# Shaping a minibinder for a dioxygenase domain

An arginine on one of the target's strands meets a binder helix with both a salt bridge and a hydrogen bond, close to a patch of hydrophobic side chains. The target is an intradiol ring-cleavage dioxygenase domain-containing protein from Gammaproteobacteria, and its partner is a 76-residue minibinder. All structures and binding effects here are computed rather than measured.

Target sequence: MPAWNRRQFVQACLGAFAALQVSRVRALPDGRSACRLSAEQTEGPYYLDRALLRQDITEGKPGLPLSLQFEVLDARTCRPLAGAALEIWHCDAQGAYSGFGGMGGPGMPPPLGPPPGDAPHGPPPRGDRSPGGHPPMSHPTDQLTFLRGVQIANARGHVTFRSIFPGYYAGRCNHIHLKLHVGGQTADGHYRGGHTVHTGQLFFTEADSLAAMVLPAYQRHGLERMTLERDNVYTTQHGEQSIATLMPTNGDVPRIARLTLAIDPTQQSREGS

Starting binder: GLTKKELKKEAKKLNKEYNKEWKEYNKNSKGFDYDWWDDDDYDPDKESKKKTKKSLKKLNEMLDKMREIYKLMQKL

Predicted starting complex, target first:
Amino acid sequence: MPAWNRRQFVQACLGAFAALQVSRVRALPDGRSACRLSAEQTEGPYYLDRALLRQDITEGKPGLPLSLQFEVLDARTCRPLAGAALEIWHCDAQGAYSGFGGMGGPGMPPPLGPPPGDAPHGPPPRGDRSPGGHPPMSHPTDQLTFLRGVQIANARGHVTFRSIFPGYYAGRCNHIHLKLHVGGQTADGHYRGGHTVHTGQLFFTEADSLAAMVLPAYQRHGLERMTLERDNVYTTQHGEQSIATLMPTNGDVPRIARLTLAIDPTQQSREGS
Amino acid sequence: GLTKKELKKEAKKLNKEYNKEWKEYNKNSKGFDYDWWDDDDYDPDKESKKKTKKSLKKLNEMLDKMREIYKLMQKL
């Protein structure tokens, strides 16, 4: 394998990503260039409004080091959307979310069994908002914050997080949750205000997920992994539009996962708070 | 050819080495602000950057070895 410095590797990855994403754009009748508006996915039950401004969200959680690189575009123009706040959250290598470490408390079923109604085809994930009621959310059981964070898109629309490859929880394939906010402010290490314009999920190819799952940090999970084609969110909410491909590495950089998101900053997320 | 039992033993050994190196990576990269979009991004602590790159190389090599073990176990 050739020895690449980080500049050569990053430049090759950016070119490949840009070409792949742009090839799906359709020309509009008025001649302007546009990107496909990214499809939304459900928020799920583990969102917490911690709003911590930070690039490194790992807090030392073991796993496969992962550089998450996002390009945020205004879907109306296909140009960078500087100032958009990108928030992400995901489970650790064992499938636990910060804030919810008490998952095995009194009255809880054993975590090692198949998900209820998912043998191997389960019901849709719970977490959708109901009309006139509170969203079906889990209540936090601790004050931990690992693998949650917010970053602001720069002038090129770029956002970077340092994280680990996510594990999985019963009924879902490996995924990362995200929200995009506009019009807020940063203060005291937090992002506040504004409105949520997009709620979605980042997915991985089965090959990338299986490759990461060979690491022992992920093997103590005890649950059967849900594949992409069996995940209801992926299959029914256009998850194929949000697959990040792990870029090749020559060894001296973390694995790089890159995703381009195109959003309309004037709209309200239908899944957001 | 290695047997499935021998492959599992090698995977356990790699797991221990991976966890050790992960701790070194986490220690040396703590507080390290790194923009992976641009290879020339500023980093004032050259020694921590050098240690971080060394650990990442080891972690990636061990992942590749683990992938090979997984492929071989699937054939058995």
């Amino acid at each position: 394998m050739p020895a690449w410095n980080r500049r050569q590797f990053v430049q090759a990855c950016l070119g490949a990503f840009a070409a792949l994403q742009v090839s799906r754009v359709r020309a509009l009748p008025d001649g302007r260039s546009a990107c496909r508006l990214s499809a939304e996915q459900t928020e799920g039950p583990y969102y917490l409004d911690r709003a911590l401004l930070r690039q490194d969200i790992t807090e030392g959680k073991p796993g496969l080091p992962l550089s998450l690189q996002f390009e945020v575009l205004d879907a109306r123009t296909c140009r960078p959307l500087a100032g958009a706040a990108l928030e992400i959250w995901h489970c650790d290598a064992q499938g636990a979310y910060s804030g919810f470490g008490g998952m095995g408390g009194p009255g809880m079923p054993p975590p090692l069994g198949p998900p209820p109604g998912d043998a191997p085809h389960g019901p849709p994930p719970r977490g959708d908002r109901s009309p006139g009621g509170h969203p079906p959310m889990s209540h936090p059981t601790d004050q931990l914050t690992f693998l949650r964070g917010v970053q602001i898109a720069n002038a090129r629309g770029h956002v970077t997080f340092r994280s680990i490859f996510p594990g999985y929880y019963a009924g879902r394939c490996n995924h990362i949750h995200l929200k995009l906010h506009v019009g807020g402010q940063t203060a005291d290490g937090h992002y506040r205000g504004g409105h949520t314009v997009h709620t979605g999920q980042l997915f991985f190819t089965e090959a990338d997920s299986l490759a990461a799952m060979v690491l022992p940090a992920y093997q103590r999970h005890g649950l059967e992994r849900m594949t992409l084609e069996r995940d209801n969110v992926y299959t029914t909410q256009h998850g194929e539009q949000s697959i990040a491909t792990l870029m090749p590495t020559n060894g001296d950089v973390p694995r790089i996962a890159r995703l381009t998101l195109a959003i309309d900053p004037t709209q309200q997320s239908r899944e957001g708070s | 050819g290695l047997t499935k039992k021998e492959l599992k033993k090698e995977a356990k050994k790699l797991n221990k080495e991976y966890n050790k190196e992960w701790k070194e990576y986490n220690k040396n990269s703590k507080g390290f602000d790194y923009d992976w979009w641009d290879d020339d991004d500023y980093d004032p602590d050259k020694e921590s950057k050098k240690k971080t790159k060394k650990s990442l190389k080891k972690l990636n090599e061990m992942l590749d070895k683990m992938r090979e073990i997984y492929k071989l176990m699937q054939k058995l």

Each variant is built on the current lead, initially the starting binder. Residues belong to the binder unless marked as the target's.

## W37→Y + K49→R

Problem: Should W37→Y + K49→R be avoided?

Solution: Yes, predicted binding drops. In its loop, W37 lies against target Q69, F70, H158 and R258 and hydrogen-bonds to target T160, while K49 in helix 2 makes no lasting contact. The variant cannot be placed reliably. Tyrosine's smaller ring may cover this surface poorly, though neither replacement is tested alone.

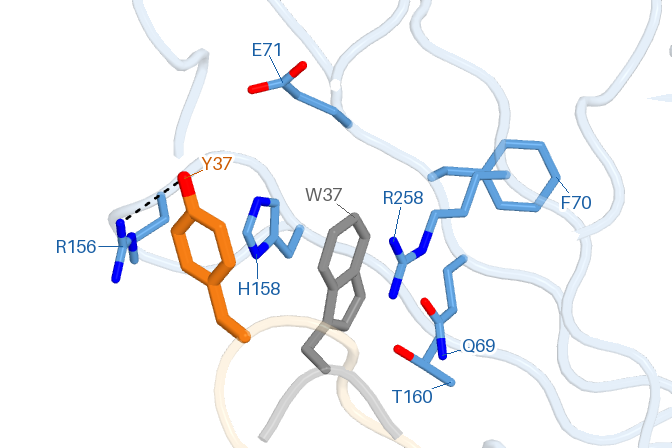
W37→Y near target Q69, H158, T160 and R258, with the old side chain gray, the new one orange and target residues blue. Each close-up shows one of several predicted models, with close polar atoms joined by dashes; the description keeps to bonds found in a majority of the models.

## N15→D + M66→L

Problem: What is the net effect of N15→D + M66→L on binding?

Solution: A large predicted gain, and both replacements are kept. Position 15 in helix 1 stays against target P216. In helix 2, M66 rests on target V214 and P216, whereas L66 only grazes target V214 and L215. These contacts do not explain the gain or show which replacement supplies it.

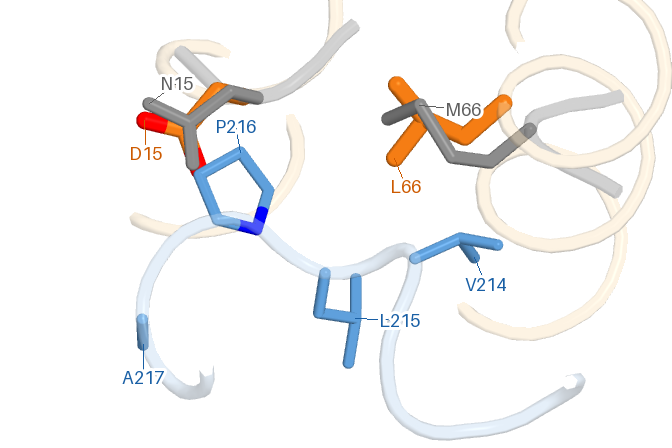
N15→D + M66→L with target V214, L215 and P216.

## N60→R

Problem: Is N60→R neutral as far as binding goes?

Solution: No, it is predicted to be highly detrimental, so N60 stays. From helix 2, its amide hydrogen-bonds to the backbone of target G251 and V253. With arginine, no dependable binding arrangement emerges, perhaps because the long side chain cannot reproduce those close-range bonds.

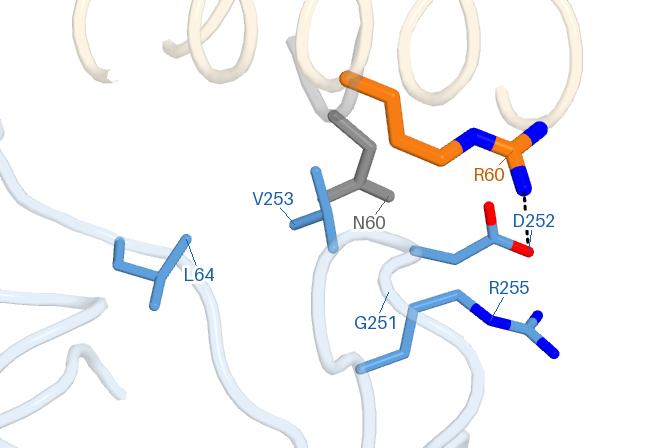
N60→R with target G251, V253 and R255.

## N60→G + L66→A

Problem: Where does N60→G + L66→A land relative to the current lead?

Solution: Far below it in the predictions, with its position on the target uncertain. Glycine removes the amide that bonds to the target backbone and may loosen the helix, while alanine shortens the reach toward target V214 and L215. Either could contribute, although the result fits a need for asparagine at position 60.

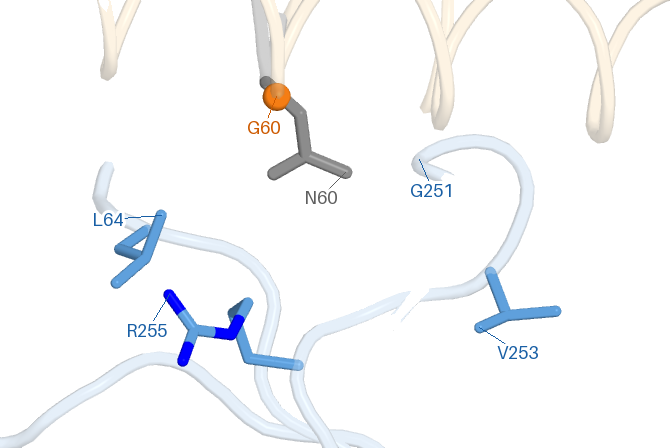
N60→G laid onto the earlier design's pose, with target G251, V253 and R255.

## Y18→E + D39→E

Problem: Does Y18→E + D39→E give the target a stronger partner than the current lead?

Solution: No, a much weaker one is predicted, and no trustworthy complex is found. Y18 in helix 1 hydrogen-bonds to the backbone of target G63 and leans on target L215. D39 in strand 2 has no stable contact at this stage. Putting a charge beside a hydrophobic leucine is a plausible cause, but the pairing leaves this unproven.

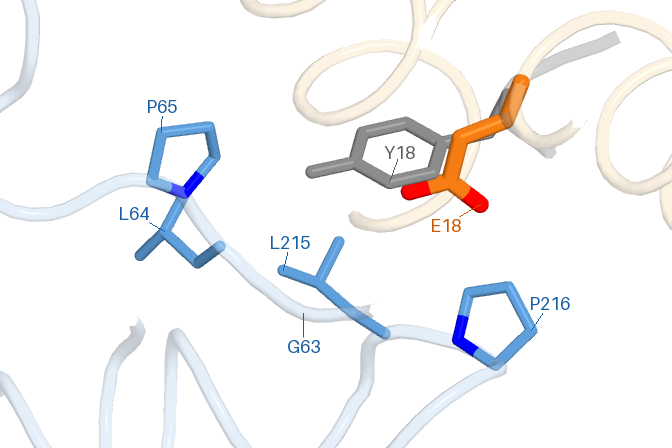
Y18→E with target G63, L64 and L215.

## Y25→F

Problem: Should Y25→F be avoided?

Solution: Yes, modelled binding drops sharply. Either ring reaches from helix 1 to target P65. Elsewhere, W36 leaves target V253 and P254, while Y34 gains target P254 and L66 gains target P216. Only a hydroxyl is removed, so it appears important, though the local contacts do not show why.

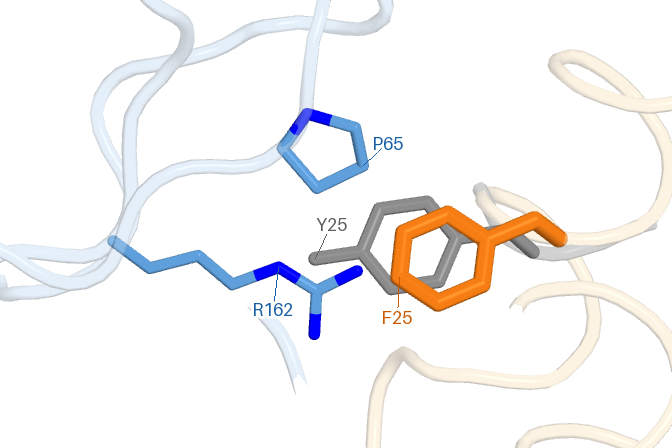
Y25→F with target P65 and R162.

## L63→T

Problem: What is the net effect when the current lead takes on L63→T?

Solution: A gain in predicted binding, so T63 is carried forward. This helix 2 position keeps its contact with target L215 but loses target L64, while L66 settles against target V214 and L215. The smaller side chain may let the helix seat more comfortably.

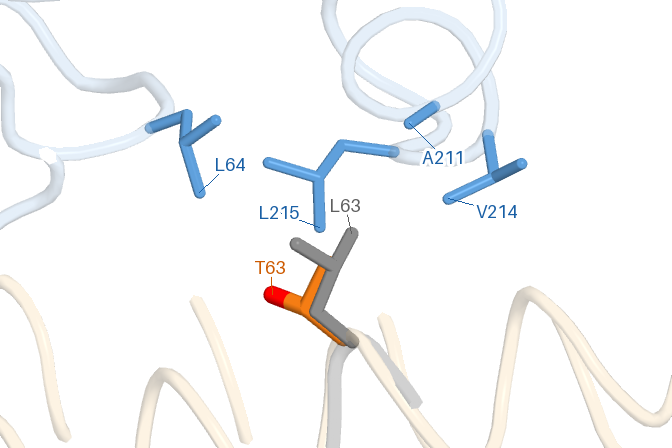
L63→T with target L64, V214 and L215.

## D15→M + D39→Y

Problem: Is D15→M + D39→Y a neutral change?

Solution: Yes, computed binding is about the same, and the current lead stands. M15 still touches target P216 and adds target Q219, but gives up the salt bridge D15 makes with target R220. D39 only brushes target V10, whereas Y39 rests on target V253. New packing may offset the lost charge pair.

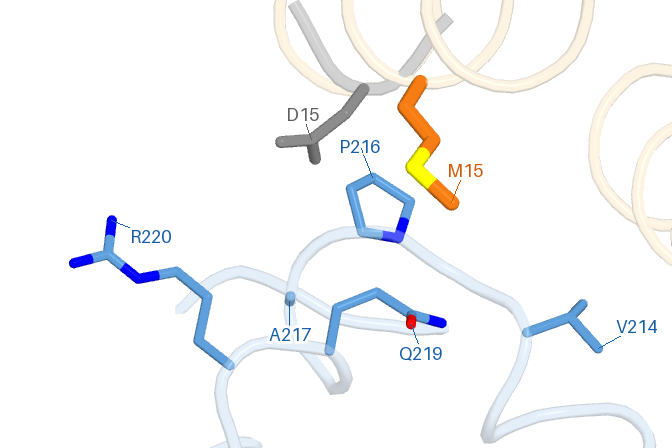
D15→M with target P216, Q219 and R220.

## R67→L

Problem: Where does R67→L land relative to the current lead?

Solution: Above it in predicted binding, and the replacement is kept. R67 in helix 2 contacts target A211 and V214 and hydrogen-bonds to the former's backbone, but its positive charge sits near target R255. Leucine preserves the packing without the charge, and N60 gains a hydrogen bond to that arginine. Relief from repulsion probably outweighs the lost backbone bond.

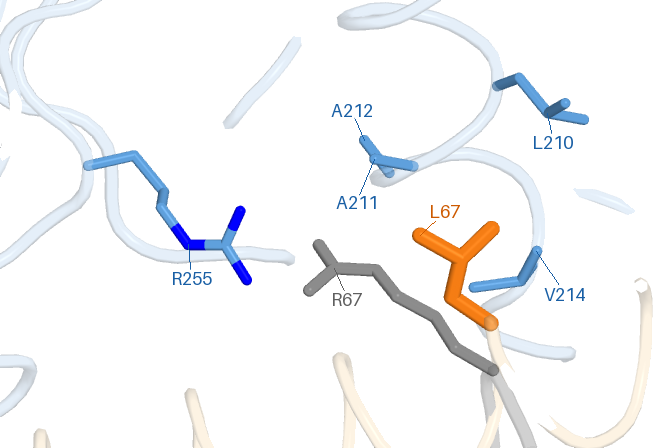
R67→L with target A211, V214 and R255.

## Y42→W + K65→Q

Problem: Could you check whether Y42→W + K65→Q gives the target a stronger partner?

Solution: Yes, a stronger partner is predicted, and it becomes the current lead. Neither position 42 in strand 2 nor position 65 in helix 2 holds a target contact, before or after. Elsewhere, Y34 gains target V253 and I256, and W36 trades target V253 and P254 for a backbone hydrogen bond to target Q69. The benefit seems indirect and cannot be assigned to either replacement.

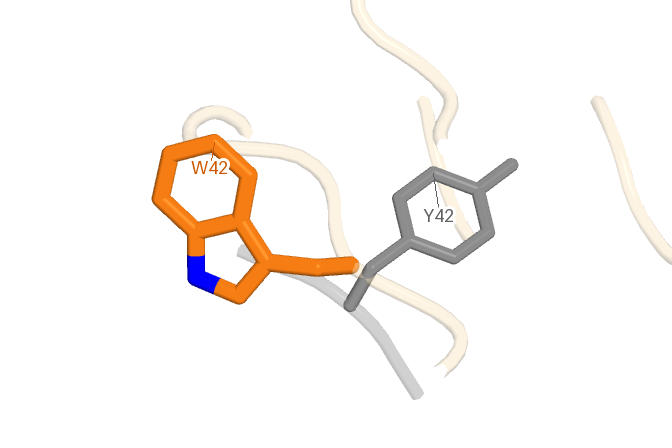
Y42→W, with no target residue near enough to draw.

## Y34→I

Problem: Should Y34→I be avoided?

Solution: Yes, binding is expected to fall. In strand 1, Y34 covers target V253 and I256, while I34 instead makes a backbone hydrogen bond to target Q55. W36 also loses its bond to target Q69. The aromatic ring may help hold this segment in a favorable position.

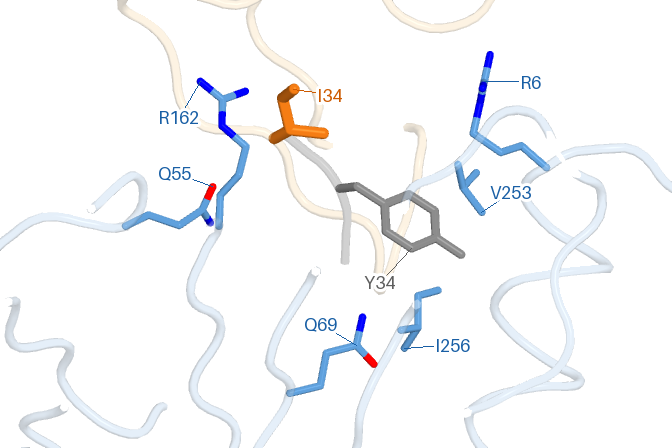
Y34→I with target Q55, V253 and I256.

## F32→M + D33→N

Problem: What is the net effect of F32→M + D33→N?

Solution: A loss in modelled binding, so neither is kept. Loop position 32 only skims target R162 with either side chain. In strand 1, D33 hydrogen-bonds to target Q55, whereas N33 merely lies against it. Y34 also leaves target V253 and I256, which may account for part of the loss.

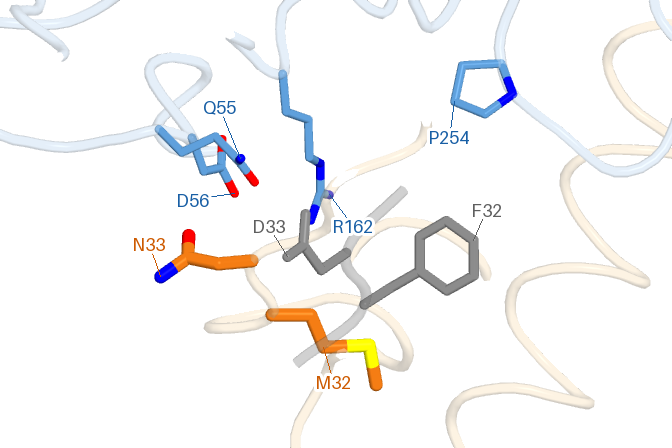
F32→M + D33→N with target Q55, D56, R162 and P254.

## K58→I

Problem: Is K58→I neutral for binding?

Solution: No, it is predicted to be detrimental, and K58 stays. Neither side chain at this helix 2 position steadily touches the target, yet the binder shifts. D15 loses its salt bridge with target R220, and Y34 leaves target V253. The contacts do not reveal what drives the shift.

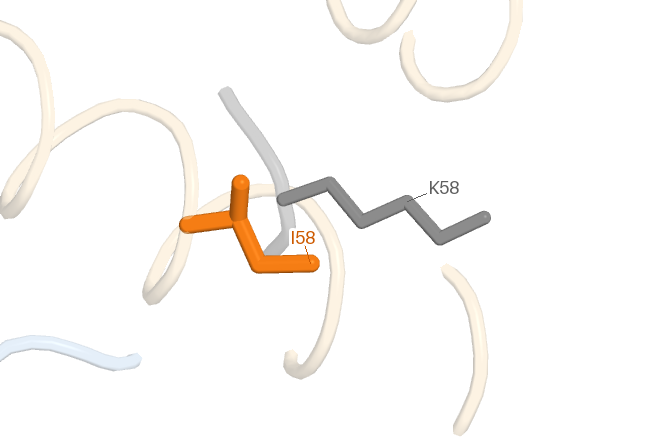
K58→I, with no target residue near enough to draw.

## F32→M + Y34→I

Problem: Where does F32→M + Y34→I land relative to the current lead?

Solution: Below it in predicted binding. Position 32 remains a glancing contact, and I34 again exchanges target V253 and I256 for a backbone bond to target Q55. Since Y34→I also loses on its own, the missing tyrosine is a likely contributor.

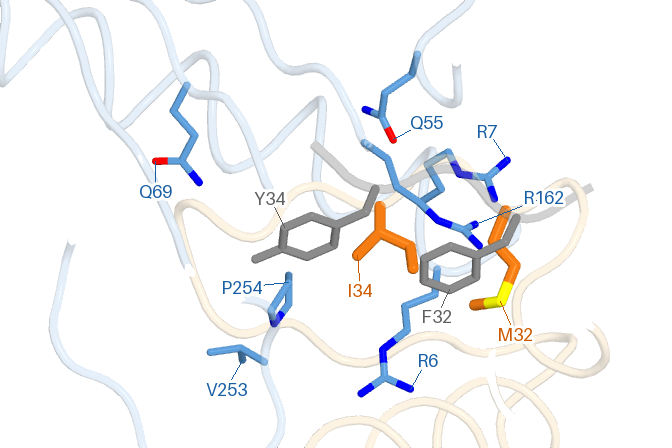
F32→M + Y34→I with target Q55, R162, V253 and P254.

## The final design

The best design carries N15→D + Y42→W + L63→T + K65→Q + M66→L + R67→L. Its predicted binding is far better than the starting binder's, and its interface is modelled with confidence.

Final binder: GLTKKELKKEAKKLDKEYNKEWKEYNKNSKGFDYDWWDDDDWDPDKESKKKTKKSLKKLNEMTDQLLEIYKLMQKL

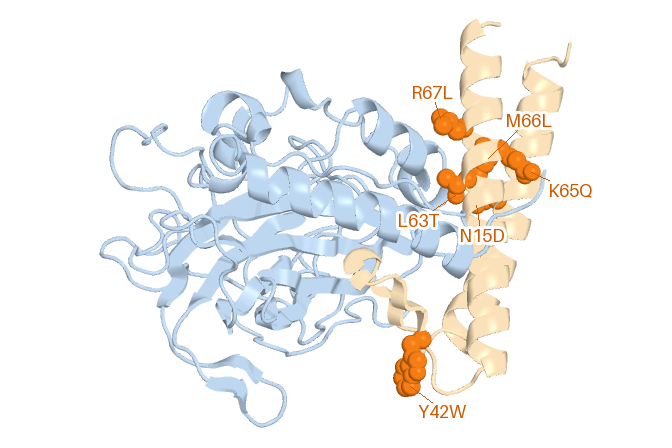
The final complex, with the target pale blue, the binder pale orange and side chains that differ from the start as orange spheres.

## What this target wants

The predictions favor aromatic side chains across the site: Y18 at target G63 and L215, Y34 at target V253 and I256, and W37 at target Q69, H158 and R258. They also prefer tyrosine at position 25, which rests on target P65 and, in the final model, hydrogen-bonds to target R162.

Around target R255, the favored arrangement has N60 bonding to the nearby backbone, D64 supplying a salt bridge, and uncharged L67 beside them. Compact T63 suits target L64 and L215. D15 and L66 are supported only as a pair, as are W42 and Q65.

The predictions argue against replacing N60, trimming those aromatic side chains, or placing arginine at position 67. They also favor keeping K58, since even a residue without a target contact can affect how the binder sits.